User: The target is CcmA, an integral membrane protein involved in cell shape determination in Gammaproteobacteria.

Target sequence: MFGKKEKKTAFAAGGTTLISKSTEIVGDVHFSGTLMIEGHIKGNVYAQDADNAQARVLESGKVEGEIRVPSLVINGTVTGNVYSSKHIELASKTVINGNVHYALIEIVKGAQVNGSLVYTTKQDVLKPKKVTPSTPVQSNPSSLANDAVPSKV

Starting minibinder sequence: SPYRPLEQLPDGSYILYDDDASVRIRPDEDGYHVVEIFDDDGNLIEVERLPPNYVLVTDENNNFVFKLQ

A model of the two together, with the target as the first chain:
Amino acid sequence: MFGKKEKKTAFAAGGTTLISKSTEIVGDVHFSGTLMIEGHIKGNVYAQDADNAQARVLESGKVEGEIRVPSLVINGTVTGNVYSSKHIELASKTVINGNVHYALIEIVKGAQVNGSLVYTTKQDVLKPKKVTPSTPVQSNPSSLANDAVPSKV
Amino acid sequence: SPYRPLEQLPDGSYILYDDDASVRIRPDEDGYHVVEIFDDDGNLIEVERLPPNYVLVTDENNNFVFKLQ
């Protein structure tokens, strides 16, 4: 399937995956097209398509992990950080426990965000952010370094 | 809560009470946060442009607060 150049069509956007209310997934979900979440995901959600993928967390849906997608509609619960490169809508029954990184966000009254809403103009949403361990270069102040680390990082 | 637009606080922050409105936030061409506030009928009732060094957080009552970094 992916060896063929895929044209964007309204009909071909029918790659719809439903995780039903009684379903629990433990692990990461990688998807294309539209992902509708009524069940529980204990893991991360990553869109494969930077431009056209959409995730929808429905009222009964729960995600415990991060979400990285271009377009996102939430009306359920997310515990973790959310990253959207294009558009987020937080509907009235949304509960997010974590930070939301957005380019454009619409928030309907009643939505709850227990974290920060962080604007970003360009973000590599589809590639999981590599955690760069902070090198503990400042853990050894045994001598006053004449070449102190510049304040610019 | 009664309908309240984006209210400026003494410390320079702005607060939007959650029960009052729907909110759209996007950057403009200069990198400012354009905050558009809509009432229940979908009418635009306020526009605020905030410099890029404001961050949006929520308080314990789930109000949106734009704080100056």
């Amino acid at each position: 399937m992916f060896g063929k150049k895929e044209k964007k069509t309204a009909f071909a956007a029918g790659g719809t995956t439903l995780i039903s209310k009684s379903t629990e997934i433990v692990g990461d979900v990688h998807f294309s097209g539209t992902l509708m979440i009524e069940g529980h995901i204990k893991g991360n959600v990553y869109a494969q398509d930077a431009d056209n993928a959409q995730a929808r967390v429905l009222e009964s849906g729960k995600v415990e992990g991060e979400i990285r997608v271009p377009s996102l509609v939430i009306n359920g619960t997310v515990t973790g950080n959310v990253y959207s490169s294009k558009h987020i809508e937080l509907a009235s029954k949304t509960v997010i426990n974590g930070n939301v990184h957005y380019a454009l966000i619409e928030i309907v009254k009643g939505a709850q965000v227990n974290g920060s809403l962080v604007y970003t103009t360009k973000q590599d949403v589809l590639k999981p952010k590599k955690v760069t361990p902070s090198t503990p270069v400042q853990s050894n102040p045994s001598s006053l370094a004449n070449d102190a680390v510049p304040s610019k990082v | 809560s009664p309908y309240r637009p984006l209210e400026q606080l003494p410390d320079g922050s702005y607060i939007l009470y959650d029960d009052d409105a729907s909110v759209r936030i996007r950057p403009d061409e200069d990198g400012y946060h354009v905050v558009e506030i809509f009432d229940d009928d979908g009418n635009l009732i306020e526009v605020e442009r905030l410099p890029p060094n404001y961050v949006l957080v929520t308080d314990e009552n789930n109000n949106f607060v734009f704080k100056l970094q």

Reply: All structures and binding effects here are computed predictions that only experiments could confirm.

User: What does F64Y do in the binder?

Reply: F64, in strand 7, rests against target I107 and L117. The substitution is predicted to be neutral, so the starting design stays. Tyrosine keeps both contacts and adds a hydrogen bond to the backbone of target A111, which may only repay the cost of taking its hydroxyl out of water.

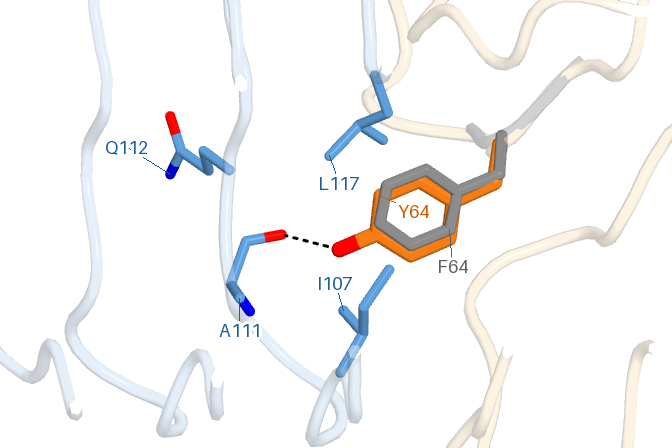
F64Y is shown near target I107, A111, Q112 and L117, with the old side chain gray, the new one orange and target residues blue. Each close-up shows one of several predicted models, with close polar atoms joined by dashes; the text goes by what most predictions agree on, which may be fewer bonds.

User: What about V23W?

Reply: V23, in strand 3, pairs its backbone with that of target I107. The predicted effect is neutral, and valine stays. Tryptophan preserves the pairing and also leans on I107, suggesting that the backbone bond matters more here than extra bulk.

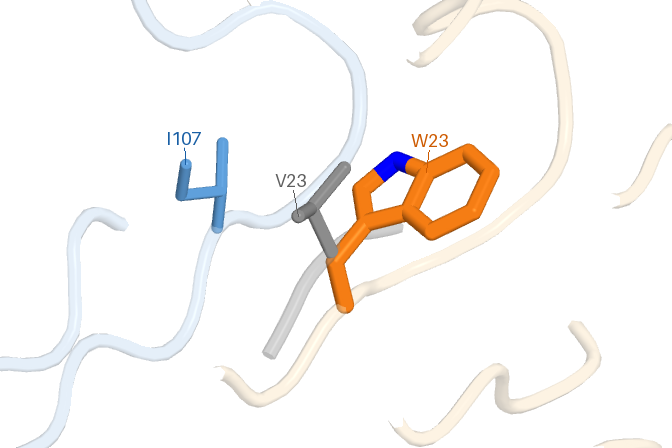
V23W is shown beside target I107.

User: How does V57H fare?

Reply: V57, in strand 6, lies against target S116. This variant is also predicted to be neutral and is not kept. Histidine meets the same serine, whose small side chain probably offers a ring little extra surface.

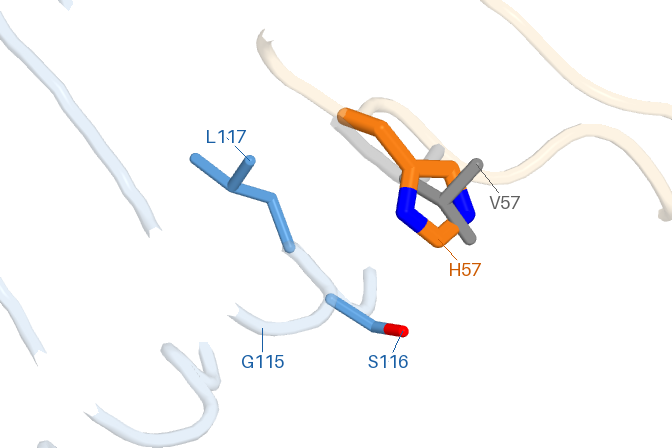
V57H is shown with target G115, S116 and L117.

User: And L56A, next door?

Reply: L56 meets target L117 through both its side chain and a backbone hydrogen bond. Shortening it is predicted to be neutral, and leucine stays. Alanine retains both interactions, so the full length of leucine appears unnecessary.

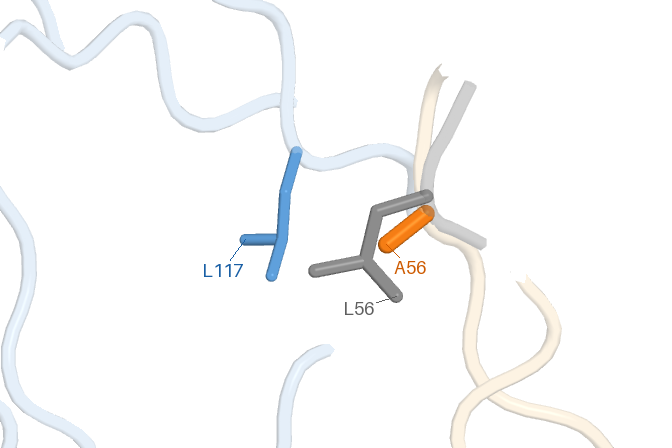
L56A is shown beside target L117.

User: What happens with R24Y?

Reply: R24, in strand 3, lies against target E106 and forms a salt bridge with it. The substitution is predicted to be deleterious and is dropped. The variant cannot be placed reliably on the target, so its contacts are unknown. Losing the positive charge opposite E106 is a plausible cause.

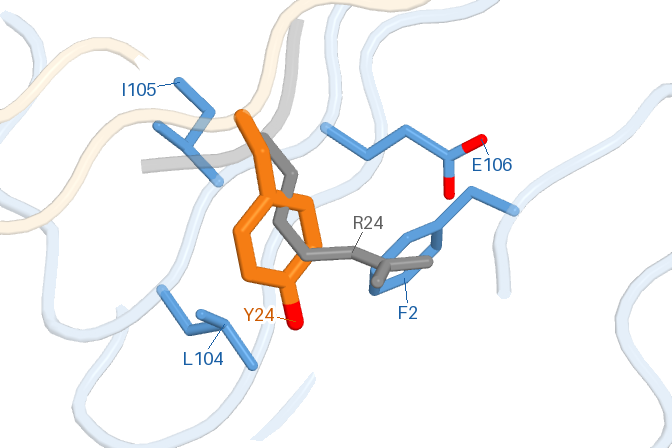
R24Y is shown with target F2, L104, I105 and E106.

User: What does D20Y do?

Reply: D20 sits in a binder loop with no consistent target contact. The change is predicted to be strongly beneficial, making this the best design so far. Y20 lies against target K109, while binder D18 and A21 gain backbone hydrogen bonds to that residue. An aromatic ring suits lysine's long, positively tipped side chain, and it may settle the loop where its neighbors can bond too.

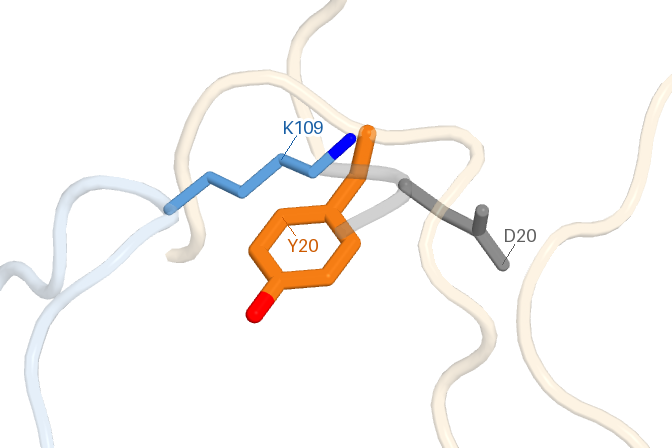
D20Y is shown beside target K109.

User: With Y20 in place, what about S22A and L56E together?

Reply: S22, in strand 3, touches target V108, and L56 contacts and pairs with target L117. The combination is predicted to be strongly deleterious and is discarded. A22 only grazes target I107 and V108, and binder V23 loses its packing against I107. E56 still touches L117 but loses the backbone bond. A charge beside that leucine is probably costly, though neither substitution is tested alone.

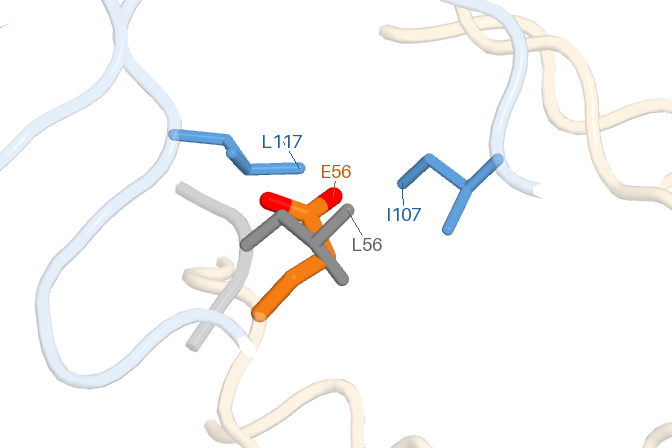
L56E is shown with target I107 and L117.

User: How about L56W alone?

Reply: The leucine being replaced again lies against target L117 and bonds to its backbone. Tryptophan is predicted to be deleterious, so L56 stays. Both interactions survive, but the binder shifts on the target. Since alanine is tolerated, the likely problem is too much bulk.

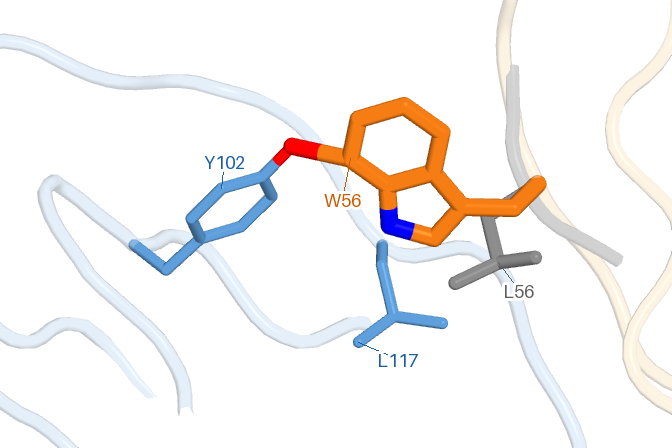
L56W is shown near target Y102 and L117, with the old binder laid onto the new pose.

User: What do V57E and T58G do together?

Reply: In strand 6, V57 touches target S116, and T58 hydrogen-bonds to the backbone of target V113. This pair is predicted to be beneficial, and both join Y20 in the best design so far. E57 still meets S116, while G58 makes a backbone-to-backbone bond with target G115. Removing the threonine side chain may let the strands pair more closely, but the glutamate could also contribute.

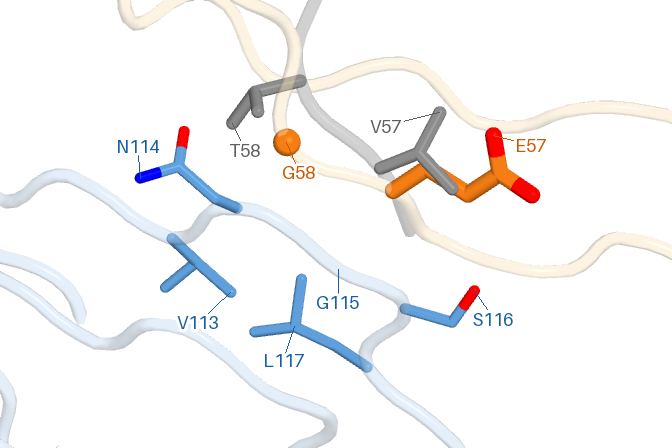
T58G and V57E are shown along target V113 through L117.

User: And R26L with L56N?

Reply: R26, in strand 3, rests on target L104, while L56 pairs with and touches target L117. The predicted effect is strongly deleterious, and neither is kept. Both new side chains reach the same partners, but the backbone bond to L117 disappears and the binder moves. As with glutamate, a polar residue at binder position 56 may disturb strand pairing, although R26L could share the blame.

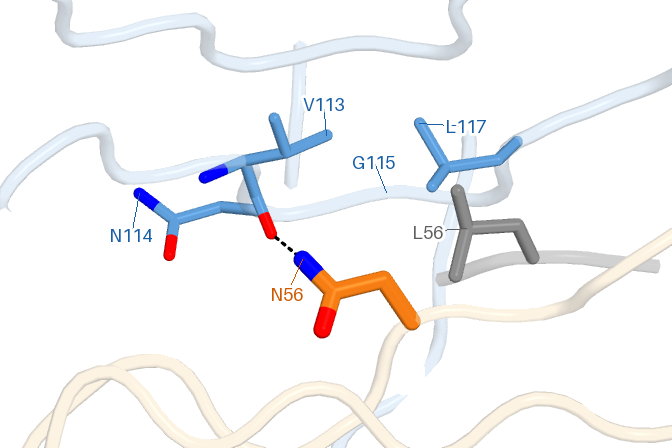
L56N is shown near target V113, N114, G115 and L117, with the old binder overlaid on the new pose.

User: What does P27L change?

Reply: P27, in strand 3, sits against target Y119. Leucine is predicted to be deleterious, so proline stays. L27 touches the same tyrosine, leaving the result unexplained by contacts. Proline's rigid ring may help hold the local backbone in shape.

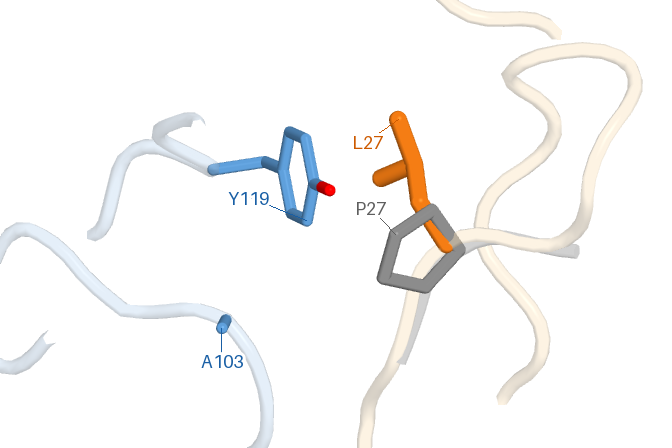
P27L is shown with target A103 and Y119.

User: How do Y17R and R26S fare?

Reply: Y17 is a binder loop residue without a stable target contact, and R26 lies on target L104. Together the substitutions are predicted to be beneficial, and both enter the best design so far. R17 has no steady partner either, and S26 still touches L104. Elsewhere, backbone hydrogen bonds appear from binder D59 to target V113 and from binder E60 to target Q112 and N114. The gain may come indirectly from better seating, and neither substitution can be credited alone.

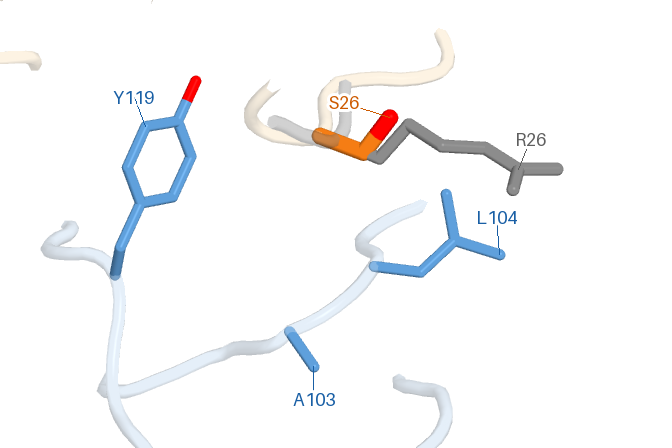
R26S is shown with target A103, L104 and Y119.

User: What about K67Y?

Reply: K67, in strand 7, makes no lasting contact with the target. The variant is predicted to be neutral and is not carried forward. Tyrosine finds no regular partner either, probably because this position lies outside the interface.

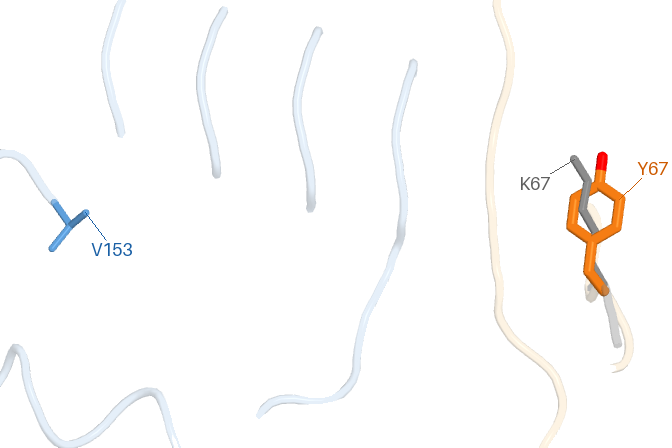
K67Y is shown with target V153.

User: What happens with F64R?

Reply: F64 now nestles among target I107, A111, V113 and L117. Arginine is predicted to be strongly deleterious and is rejected. It trades that packing for a hydrogen bond to the A111 backbone. Binder E60 and N62 also lose bonds to target Q112, and N62 its bond to target G110. This nonpolar patch seems to suit an aromatic ring, whether phenylalanine or tyrosine, far better than a charge.

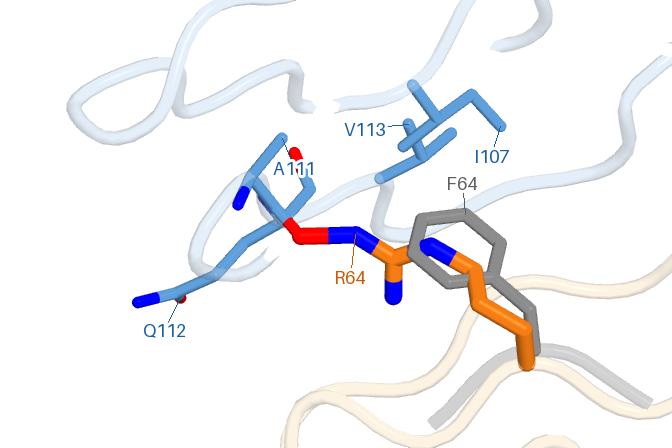
F64R is shown near target I107, A111, Q112 and V113, with the old binder laid onto the new pose.

User: And E57D with D59Y?

Reply: E57 contacts target S116, and D59 pairs its backbone with target V113. This variant is predicted to be strongly deleterious and is set aside. D57 only brushes target G115, S116 and L117, and Y59 has no stable contact. Binder E60 loses its bonds to target Q112 and N114, and binder N62 its bond to target G110. The shorter aspartate, the bulkier tyrosine or both may pull this stretch out of alignment.

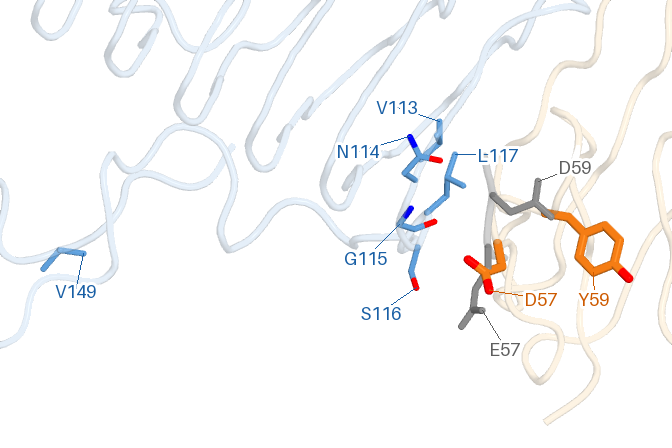
E57D and D59Y are shown with target V113 through L117 and V149.

User: What do N61V and N62S do?

Reply: Binder loop residue N61 just skims target Q112. N62, in strand 7, lies against Q112 and hydrogen-bonds to it and to the backbone of target G110. The pair is predicted to be strongly deleterious, so both asparagines stay. V61 remains marginal, while S62 bonds to the backbones of target G110 and A111 but loses Q112. Serine may be too short to replace the amide, and valine may fit the turn poorly; their effects are not separated.

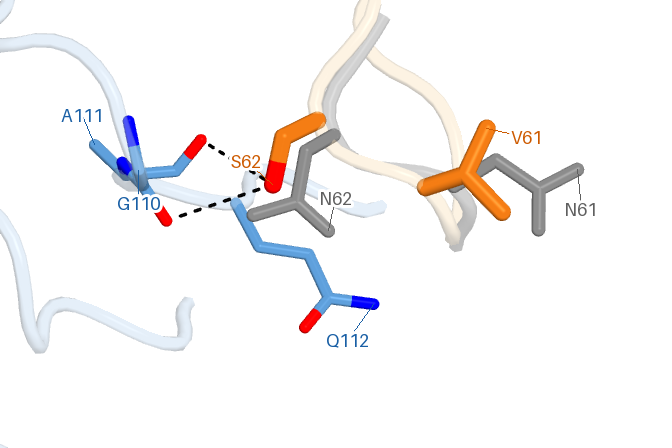
N62S and N61V are shown with target G110, A111 and Q112.

User: How about Y20E with G58T?

Reply: Y20 rests on target K109, and G58 pairs with target G115. The predicted effect is deleterious, and neither substitution is kept. E20 hardly reaches K109, while T58 touches target V113 and bonds to the V113 and G115 backbones. Binder D40 gains a salt bridge with K109, but binder A21, D59 and E60 lose backbone bonds to target K109, V113 and Q112, respectively. Those losses plausibly outweigh the new side-chain contacts.

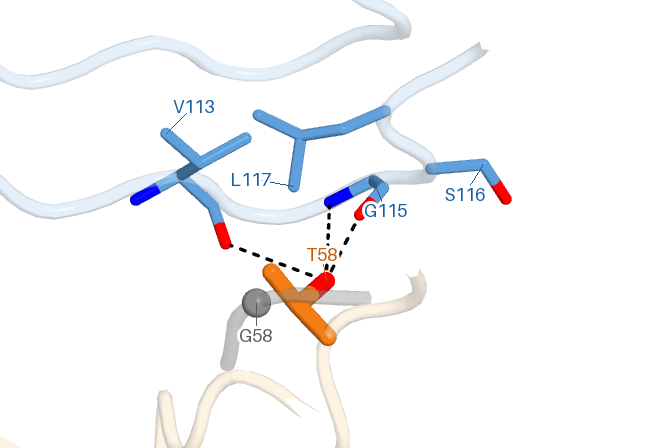
G58T is shown with target V113, G115, S116 and L117.

User: What about E57K with N62W?

Reply: E57 lies against target S116, and N62 bonds to target G110 and Q112. This combination is predicted to be deleterious and is dropped. K57 hydrogen-bonds to S116, but W62 finds no steady partner. Binder V23 loses its packing with target I107, and binder D59 and E60 lose bonds to target V113 and Q112. Removing the small polar anchor at position 62 is a likely cause, though the charge reversal at 57 may also matter.

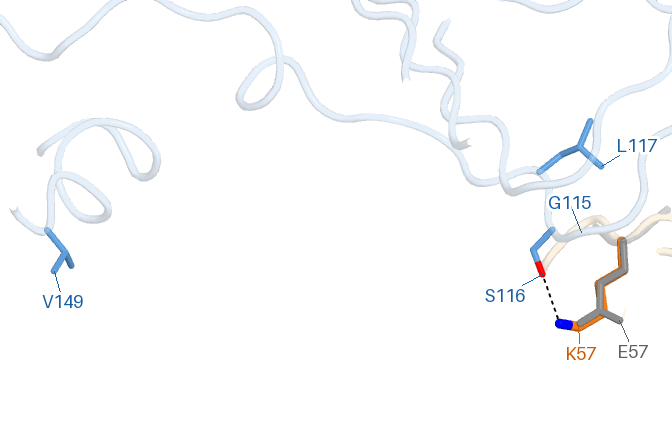
E57K is shown with target G115, S116, L117 and V149.

User: How do Y20D and L56M fare?

Reply: Y20 leans on target K109, and L56 touches and pairs with target L117. The variant is predicted to be deleterious, leaving the best design so far unchanged. M56 keeps both interactions, but D20 scarcely meets K109. Binder S22 gains a hydrogen bond and binder D40 a salt bridge to K109, yet binder A21 loses its backbone bond there and binder F64 loses contact with target A111. Given the result for D20Y alone, losing the ring is the likelier cause.

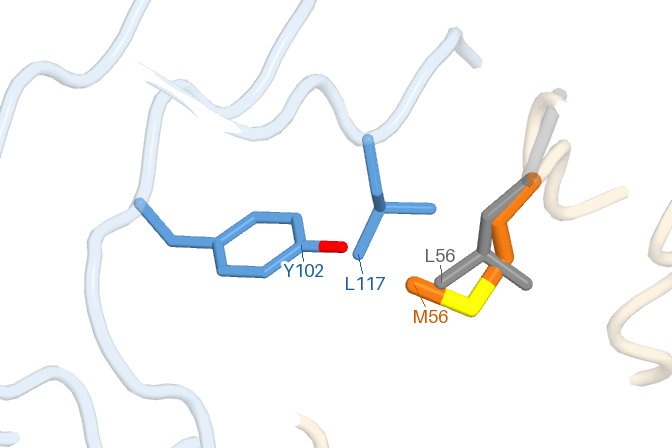
L56M is shown with target Y102 and L117.

User: Which design is best overall, and what does this target want from a binder?

Reply: The best design carries Y17R, D20Y, R26S, V57E and T58G. Together they are predicted to be strongly beneficial relative to the start, and the interface is modelled with confidence.

Final sequence: SPYRPLEQLPDGSYILRDDYASVRISPDEDGYHVVEIFDDDGNLIEVERLPPNYVLEGDENNNFVFKLQ

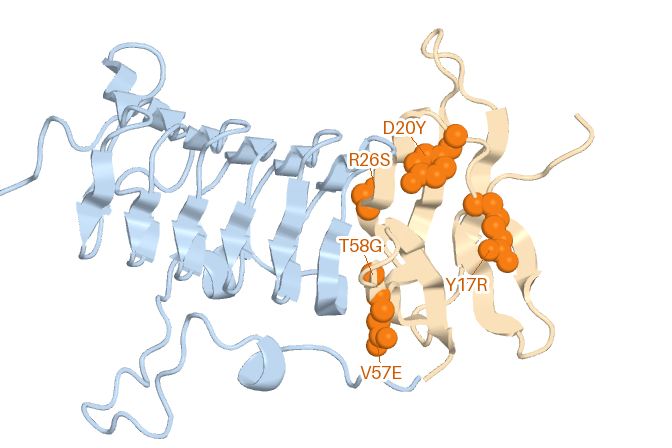
The whole final complex is shown with the target pale blue, the binder pale orange and the side chains that differ from the start as orange spheres.

The predictions favor a binder that pairs its backbone with two stretches of the target. Binder A21, V23 and I25 bond to target K109, I107 and I105, while binder L56, G58 and D59 bond to target L117, G115 and V113, with binder E60 extending the network.

Along the first stretch, they favor tyrosine over an acidic residue at binder position 20, against target K109, the clearest gain from a single substitution. They also favor arginine at 24 opposite target E106, and proline at 27 against target Y119, which binder H33 contacts too. Serine at 26 is supported only together with arginine at 17.

Along the second, they favor a small or medium nonpolar side chain at binder position 56 and an aromatic ring at 64, over target I107, A111, V113 and L117. Glutamate at 57, glycine at 58, aspartate at 59 and a hydrogen-bonding asparagine at 62 also appear preferred, though that evidence comes from paired substitutions.

Larger side chains at binder positions 23, 57 and 67 bring no predicted gain when tried alone. The predictions argue against arginine at 64, tyrosine at 24, leucine at 27, tryptophan or probably a polar residue at 56, and changes that give up backbone pairing for new side-chain contacts.